# Changing a minibinder's interface with a SurA N-terminal domain-containing protein

The target is a SurA N-terminal domain-containing protein from Bacteroides: MKYLIFLYFFFLCSCSNRDKSIVAEVNGYEISASELSRLTTQETFDLLNTAYEIKLKALDDLIKHKLIEQEAAAVGKTFNVFLDDYVKEMINGKEDSLLMMFGSVDERVLHSRERLSKVSSGSIEGNISLRNDIRAAVIQHLADSLYNKADIKRYP

The starting binder is a 90-residue miniprotein: NFKDLKNIEDLKYYYREIKQSFREVKSGSMSVDDIRDRIEELEQILEDLSEILPEVAGDIKKSFKTRLLIKVAQEIVEYLRFKLRMMQSN

Structure prediction before any mutation:
């Protein structure tokens, strides 16, 4: 959040090469400061910021992916094998308690439970979707835990 | 003129829909079904915007906004497809 605001302020305060300064890049399209001044409305500026925030979200996802890779490597496993084993151990005999725990705090598990409760029993696709959402919630919880413990340095 | 007003209202609608999609991305709690539904909605929005783009080609501000809406919607779709693969990997 604060480096987003700092980056925004930096682009607005860069006055010395204003006409040739690149303030954003969207799929390879470079936007200069002078072009931005001519074309900017509130909505277009908001869209440029949104494109930047999507990239920050992807960076966080990559950091979490790398953290899980490091945990897997520590026990001599690949990423997918480590996650499959971790999920299997977490769920082993605990599916009902995990459903209760994540169903109160995880929107995807709550939504899948509500959807499944409205179909007749025997919905194979609905049950697969719920299991996938529980798996995703377990993995997200692992990733968040590793993220919160890690020494992470980001460079501007 | 009527076509100009329609295009203005359409661009406002798509702006709001794309921003809502991004808010869902930020929440981090989309289910597999939510992701699939949002991709379908955004792909329809992309088709609609591709039809608007030539109609606004003579207006540099509207053309820039339309291209930017397309780019942001494409980025959200690519992110959602990545997320979907991660959630379904085995």
């Amino acid at each position: 959040m604060k480096y987003l605001i700092f980056l925004y302020f930096f682009f607005l305060c860069s006055c010395s090469n204003r006409d040739k300064s690149i303030v954003a890049e969207v799929n390879g399209y470079e936007i200069s400061a002078s072009e931005l001044s001519r074309l900017t409305t509130q909505e277009t500026f908001d869209l440029l910021n949104t494109a930047y925030e999507i990239k920050l979200k992807a960076l966080d996802d990559l950091i979490k992916h790398k953290l899980i890779e490091q945990e897997a490597a520590a026990v001599g496993k690949t990423f997918n094998v480590f996650l499959d084993d971790y999920v299997k151990e977490m769920i082993n005999g605990k599916e009902d308690s995990l459903l209760m725990m994540f169903g109160s705090v995880d929107e995807r598990v709550l939504h899948s439970r509500e959807r499944l409760s409205k179909v007749s029993s025997g919905s194979i696709e609905g049950n697969i979707s719920l299991r996938n959402d529980i798996r995703a919630a377990v993995i997200q919880h692992l990733a968040d835990s590793l993220y919160n413990k890690a020494d992470i340095k980001r460079y501007p | 003129n009527f076509k100009d007003l329609k295009n203005i209202e359409d661009l406002k609608y798509y702006y709001r829909e794309i921003k809502q999609s991004f808010r869902e991305v930020k929440s981090g709690s989309m289910s597999v079904d939510d992701i699939r539904d949002r991709i379908e909605e955004l792909e329809q929005i992309l088709e609609d915007l591709s039809e608007i783009l030539p109609e606004v080609a003579g207006d540099i501000k509207k053309s820039f906004k339309t291209r930017l809406l397309i780019k942001v919607a494409q980025e959200i779709v690519e992110y959602l497809r990545f997320k979907l693969r991660m959630m379904q990997s085995n």

The site is mostly helical. Its center runs from Glu43 to Asp61 of the target, where nonpolar Leu47, Leu48 and Ile54 lie among charged side chains. The binder covers this stretch with helices 1 and 3, while the start of helix 2 and the end of helix 3 reach a second patch around target Asp133 and Ala136.

All structures and outcomes here are computed from predicted interfaces, with nothing measured. Each step is compared with the working design, meaning the best one so far.

## 1. V25I and E75V

Against the starting design, V25I with E75V computes as about flat for binding. Binder position 25, in helix 1, only grazes target Lys57 with either side chain. In helix 3, Val75 gives up the glutamate's salt bridge to target Lys55 and packs against target Ile54, so the loss and gain may cancel. The starting sequence remains the working design.

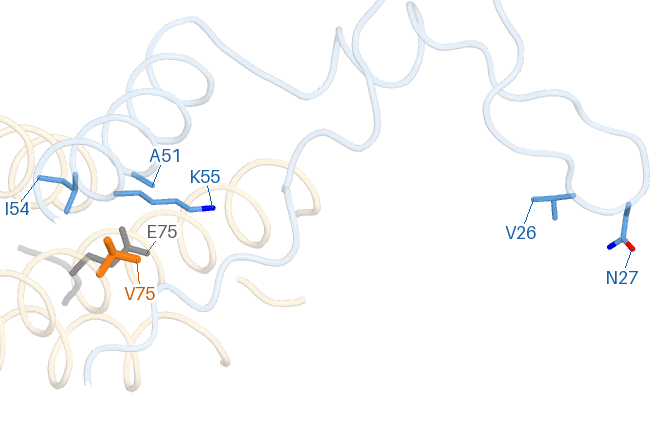
E75V, with the old side chain in gray, the new one in orange, and target residues including Ile54 and Lys55 in blue. Here and below, any dashes link polar atoms that lie close in one sampled model; the description keeps to bonds found in a majority of the models.

## 2. F22E, L68F, Q74R and Y79E

With F22E, L68F, Q74R and Y79E, the binder is predicted to bind far less avidly. The variant has no reliable pose, so only the old contacts can guide us. Binder Phe22 covers target Thr50, Glu53 and Ile54, and binder Tyr79 hydrogen-bonds to target Asp61. Glutamates would remove both rings and put negative charge beside acidic partners. That is a plausible cause, though the four changes cannot be separated.

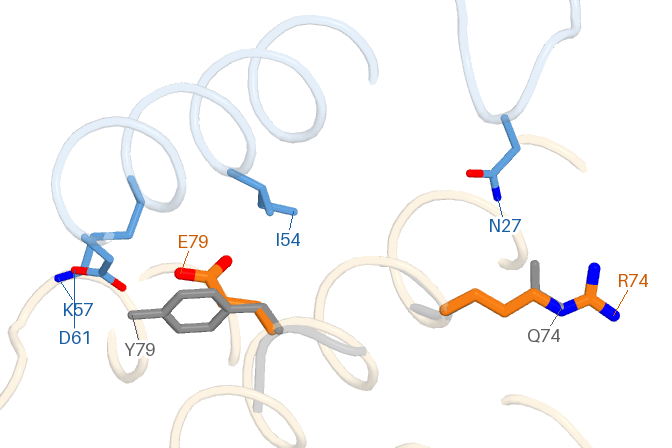
Y79E and Q74R laid onto the earlier design's pose, with target Asn27, Ile54, Lys57 and Asp61.

## 3. Y15W, K65R, L68M and L69I

Together, Y15W, K65R, L68M and L69I greatly weaken predicted binding. All four original side chains converge on the target between Glu43 and Leu48, with binder Tyr15 hydrogen-bonding to target Asp46 and binder Lys65 pairing with target Glu43. Each change looks conservative, yet the variant cannot be placed with confidence. Perhaps this cluster cannot absorb so many new shapes at once.

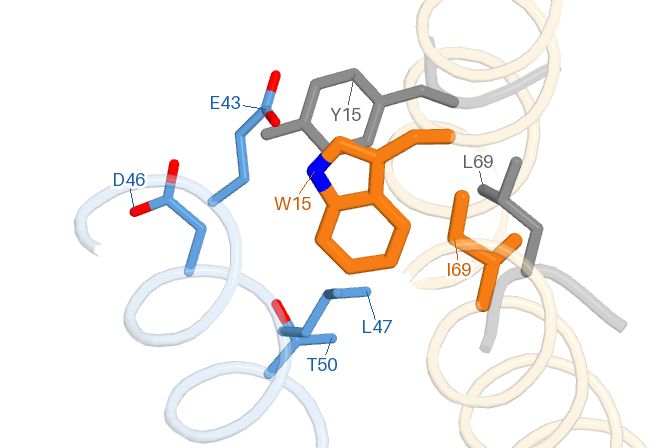
Y15W and L69I beside target Glu43, Asp46, Leu47 and Thr50.

## 4. K26N

K26N has essentially no effect on modelled binding. Lys26, in binder helix 1, forms a salt bridge with target Glu53, whereas the shorter, neutral asparagine just brushes target Lys57. Binder Val25 now packs against that same lysine. The salt bridge appears dispensable, but the change offers no advantage and is not kept.

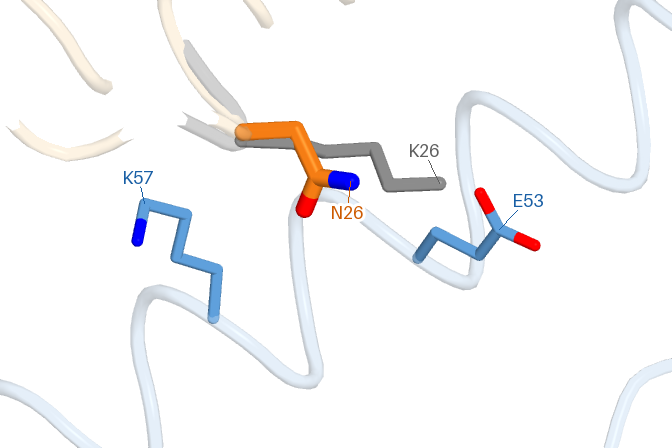
K26N with target Glu53 and Lys57.

## 5. Y15K and K26N

The variant with Y15K and K26N is expected to lose affinity. Since K26N alone is neutral, suspicion falls on Y15K in helix 1. A lysine might seem a good match for target Glu43 and Asp46, but the tyrosine also lays a broad ring against them and against target Leu47. Charge probably cannot replace that packing, although there is no trustworthy pose to confirm it.

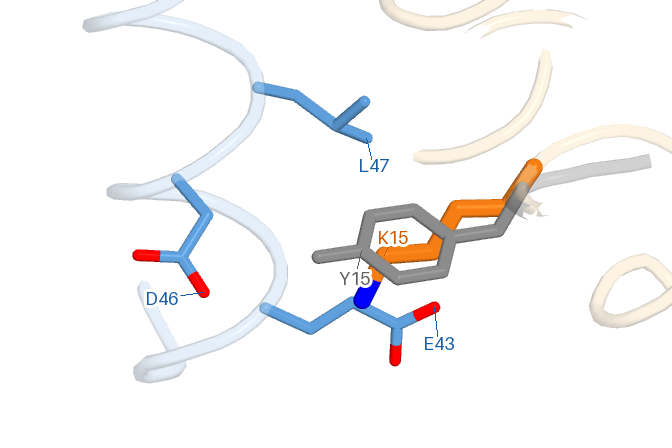
Y15K near target Glu43, Asp46 and Leu47.

## 6. Y15F and K65Q

Compared with the working design, Y15F plus K65Q computes as negative for binding. Phenylalanine keeps the ring but lacks the hydroxyl for a hydrogen bond to target Asp46, and glutamine lacks the charge for a salt bridge to target Glu43. The variant's placement is uncertain, and either loss, or both, could be responsible.

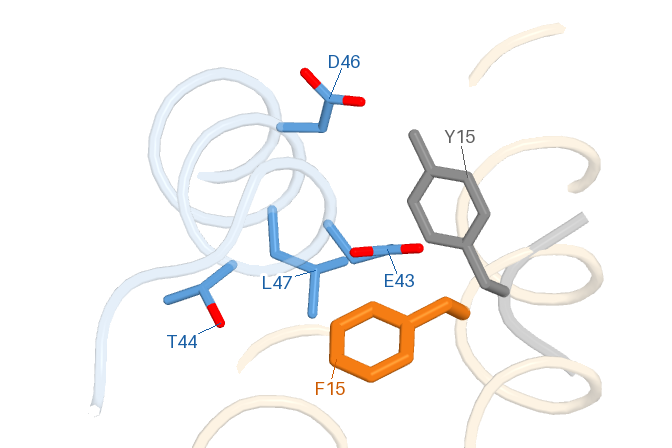
Y15F with target Glu43, Thr44, Asp46 and Leu47.

## 7. I76L

With I76L, the binder is predicted to hold the target more avidly. This helix 3 residue packs on target Ile54 both before and after, while farther along the helix binder Phe82 gains a contact with target Leu62. Leucine branches farther from the backbone than isoleucine and suits a helix better, so it may let helix 3 settle more comfortably. I76L enters the working design.

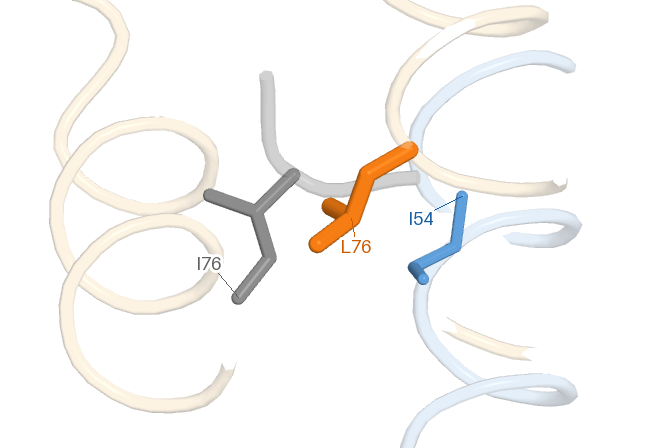
I76L against target Ile54.

## 8. K65Y, L68Y, E75Q and M86L

The combination of K65Y, L68Y, E75Q and M86L weakens computed binding. All four lie in helix 3. Binder Gln75 gains a hydrogen bond to the backbone of target Ala51, and binder Leu86 reaches target Asp61 as well as His65. However, binder Tyr65 loses the salt bridge to target Glu43, and although Tyr68 keeps the leucine's partners, binder Phe64 comes off target Thr44. Two new rings a turn apart may crowd this patch. The set is dropped.

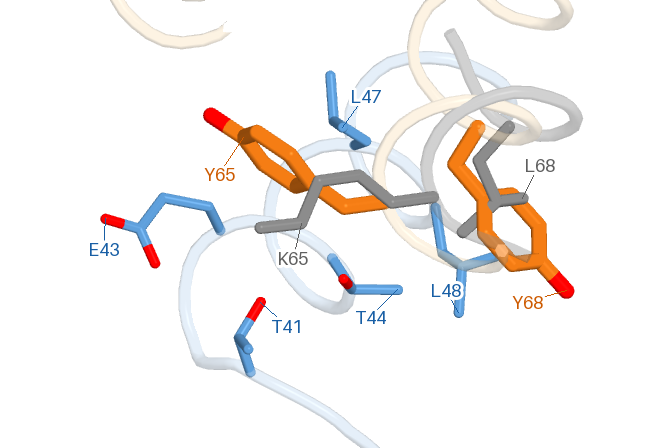
L68Y and K65Y among target Glu43, Thr44, Leu47 and Leu48.

## 9. E75Q and M87F

Pairing E75Q with M87F is strongly favorable for predicted binding. Binder Gln75 trades the salt bridge with target Lys55 for a hydrogen bond to the backbone of target Ala51, and packs on Ala51 and Ile54. Its amide can donate a hydrogen bond, which a carboxylate cannot.

At the end of helix 3, Met87 has no steady partner in the working design. Phe87 rests on target Ala136 and Ile139, a nonpolar surface suited to a ring, and makes a backbone hydrogen bond with target Arg135. Binder Val32 also engages target Asn132 and Asp133. Neither change is tested alone, so the credit belongs to the pair, and both are carried forward.

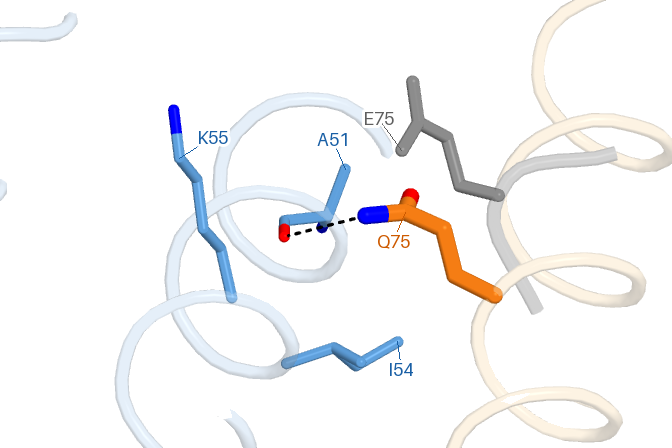
E75Q with target Ala51, Ile54 and Lys55.

## 10. V32P, I60P, K83R and S89G

The variant carrying V32P, I60P, K83R and S89G is predicted to lose affinity. In helix 2, Pro32 gives up the valine's packing on target Asn132 and its backbone hydrogen bond to target Asp133, plausibly because proline has no amide hydrogen. In helix 3, Pro60 scarcely reaches target Leu39, and binder Met86 and Phe87 both leave target Ile139. Binder Arg83 keeps the lysine's interactions, and loop position 89 is marginal either way. The prolines are the natural suspects, and none of the set is kept.

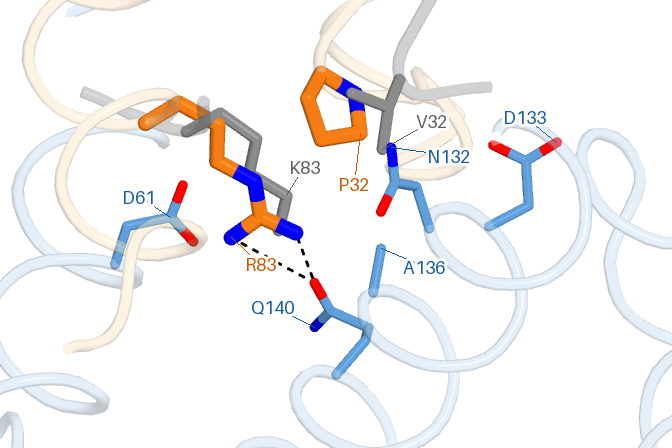
K83R and V32P with target Asp61, Asn132, Asp133 and Gln140.

## 11. F64L, Y79V, K83R and Q88T

Relative to the working design, F64L, Y79V, K83R and Q88T together compute as positive for binding. Binder Leu64 still meets target Thr44. Binder Val79 keeps target Ala58 but sheds the tyrosine's contacts with target Lys57 and Asp61. Binder Arg83 retains the salt bridge to Asp61 and now packs on it, losing a hydrogen bond to target Gln140. In the following loop, Thr88 loses a backbone hydrogen bond to target Arg135.

These are mostly losses, so the contacts do not readily explain the gain. The smaller valine may leave room for the arginine. All four changes join the working design.

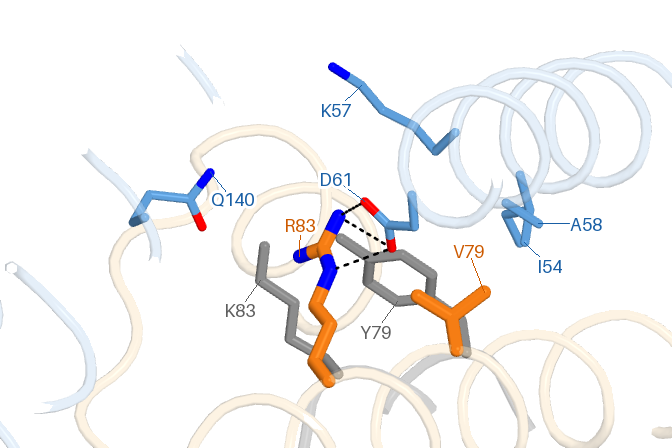
Y79V and K83R near target Lys57, Ala58, Asp61 and Gln140.

## 12. I8E, S29T, E47K and K61R

With I8E, S29T, E47K and K61R, the binder is expected to bind much as before. Binder positions 8 and 47 make no lasting contact with the target, and Thr29 sits on target Glu107 just as the serine does. Binder Arg61 keeps target Leu39 and adds Thr41. With only similar side chains exchanged at the interface, a neutral result seems reasonable, and the working design stands.

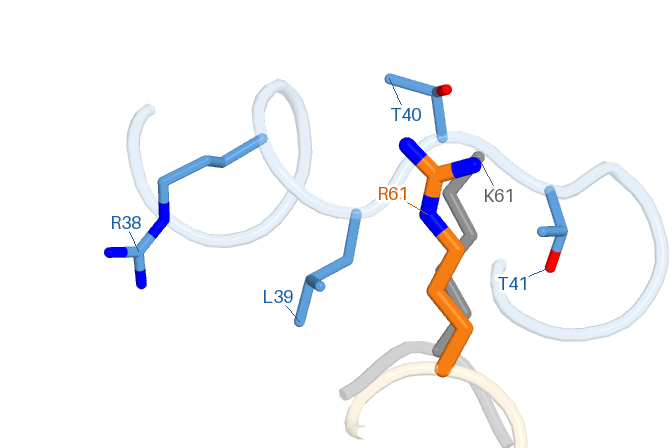
K61R beside target Arg38, Leu39, Thr40 and Thr41.

## 13. L68Y and F87W

L68Y with F87W weakens modelled binding. Both larger side chains keep their partners: target Thr44, Leu47 and Leu48 for Tyr68, and target Arg135, Ala136 and Ile139 for Trp87. Elsewhere, binder Met30 loses its backbone hydrogen bond to target Arg108, while binder Ser29 gains a hydrogen bond to target Glu107. Extra bulk may disturb the fit, but the contacts give no clear cause.

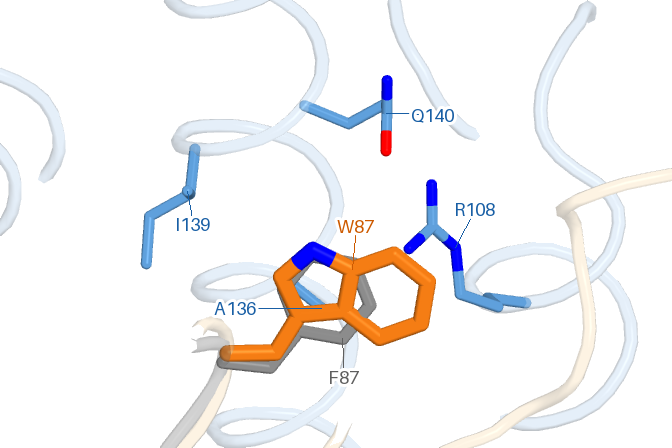
F87W with target Arg108, Ala136, Ile139 and Gln140.

## 14. F22Q, G28H, I60L and K61W

The set F22Q, G28H, I60L and K61W is unfavorable for predicted binding. Binder Gln22 finds a hydrogen bond to the backbone of target Leu47, but sets a polar group where a ring had covered target Ile54. In the binder's loop, His28 loses the backbone hydrogen bond to target Arg108, which may need glycine's flexibility. Binder positions 60 and 61 both lose touch with target Leu39. Any of these could contribute.

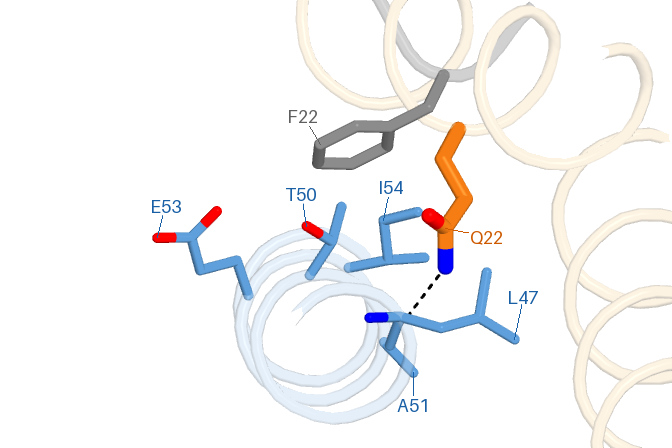
F22Q among target Leu47, Thr50, Glu53 and Ile54.

## 15. K19S, D33L, I60L and L69V

The variant with K19S, D33L, I60L and L69V is expected to lose affinity. Lys19, in helix 1, makes a salt bridge to target Asp46 and a hydrogen bond to target Thr50. Serine makes neither, and binder Tyr15 loses its own bond to Asp46 too. In helix 2, Leu33 replaces a hydrogen bond to target Ser129 with packing. Binder Leu60 and Val69 contact target Leu39 and Leu47 respectively. The broken network around Asp46 is a likely explanation, though it is not isolated here.

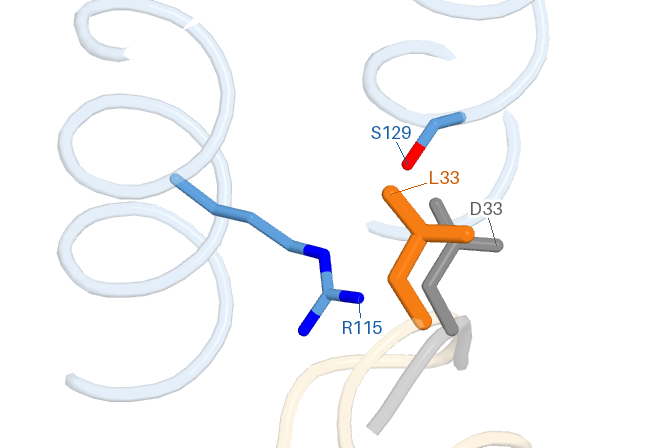
D33L with target Arg115 and Ser129.

## 16. L68E

Against the working design, L68E computes as roughly flat for binding. Binder Glu68 leaves target Thr44 but still packs on target Leu47 and Leu48, presumably through its methylenes. One would expect a charge to be costly here. New contacts from binder Val72 to target Leu47 and from binder Ser89 to target Arg135 may compensate. The leucine stays.

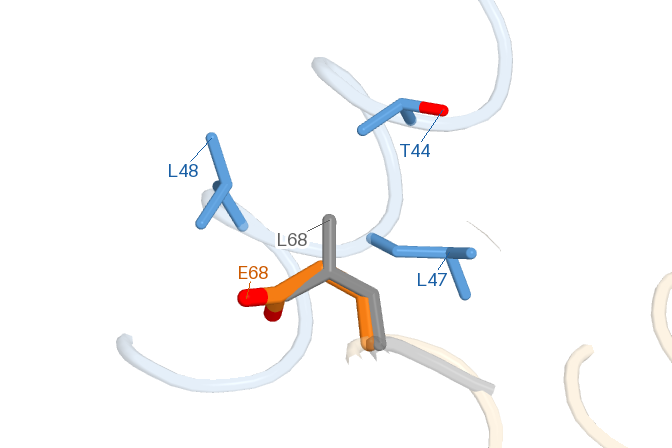
L68E against target Thr44, Leu47 and Leu48.

## 17. S31N and R83V

With S31N and R83V, the binder is predicted to bind far less avidly. Ser31, in a binder loop, only skims target Arg108 and Asp133, whereas binder Arg83 packs on target Asp61 and pairs with its charge. Valine has neither the reach nor the charge to do that. R83V is therefore the likelier cause, but without a dependable pose or a separate test, S31N cannot be excluded.

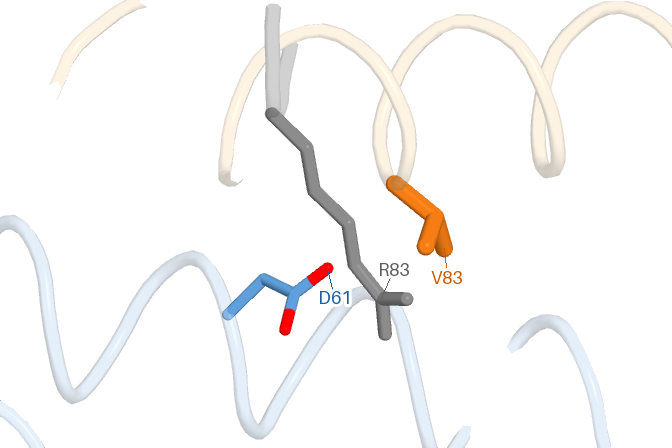
R83V laid onto the earlier design's pose, beside target Asp61.

## 18. K26M, S29T, E47K and I60P

Together, K26M, S29T, E47K and I60P leave predicted binding about unchanged. Binder Met26 packs on target Glu53 as well as Lys57, Thr29 stays on target Glu107, and binder Lys47 and Pro60 have no steady partners. Proline is tolerated at position 60 here, which hints that V32P matters more in step 10, although the backgrounds differ. These changes are not adopted.

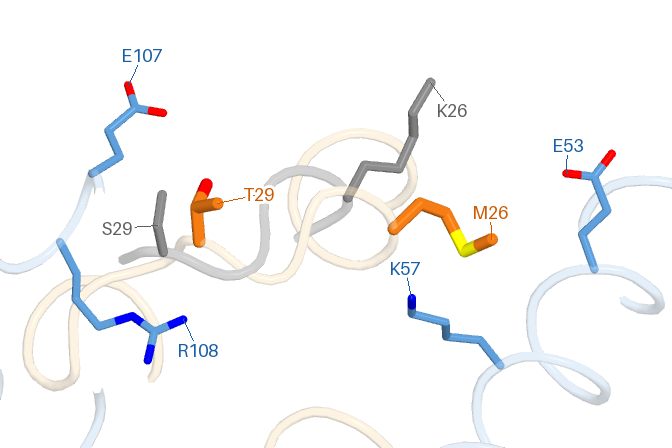
S29T and K26M with target Glu53, Lys57, Glu107 and Arg108.

## The resulting design

The best design is the one from step 11, which carries F64L, E75Q, I76L, Y79V, K83R, M87F and Q88T and is predicted to bind far better than the start.

Its sequence is: NFKDLKNIEDLKYYYREIKQSFREVKSGSMSVDDIRDRIEELEQILEDLSEILPEVAGDIKKSLKTRLLIKVAQQLVEVLRFRLRMFTSN

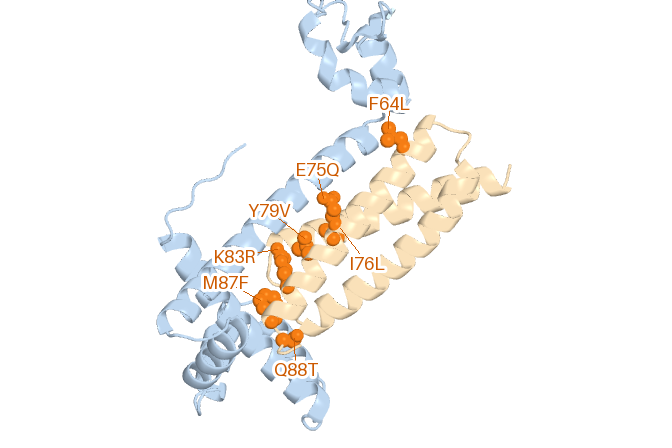
The final complex, with the target in pale blue, the binder in pale orange, and side chains that differ from the start as orange spheres.

## What this target wants

The predictions favor a nonpolar center with polar partners for the target's acids. Binder Phe22 and Leu76 cover target Ile54, and the preference for leucine over isoleucine at 76 is the only gain traced to a single change. On one side, binder Tyr15, Lys19 and Lys65 engage target Glu43 and Asp46. On the other, a long, positive side chain at binder position 83 meets target Asp61, with a small valine accepted at 79.

They also favor binder Gln75, bonded to the backbone of target Ala51, together with Phe87 on target Ala136 and Ile139. Binder Gly28, Met30 and Val32 add backbone hydrogen bonds to target Arg108 and Asp133.

The warnings come from grouped changes, so they are less certain. The predictions argue against replacing binder Tyr15, making position 22 polar, removing the positive charge at 19, 65 or 83, or disturbing the backbone at 28 or 32. Every variant with an aromatic residue at binder position 68 fares worse, although glutamate is tolerated there. Binder position 26 is forgiving, accepting lysine, asparagine or methionine with little change in predicted binding.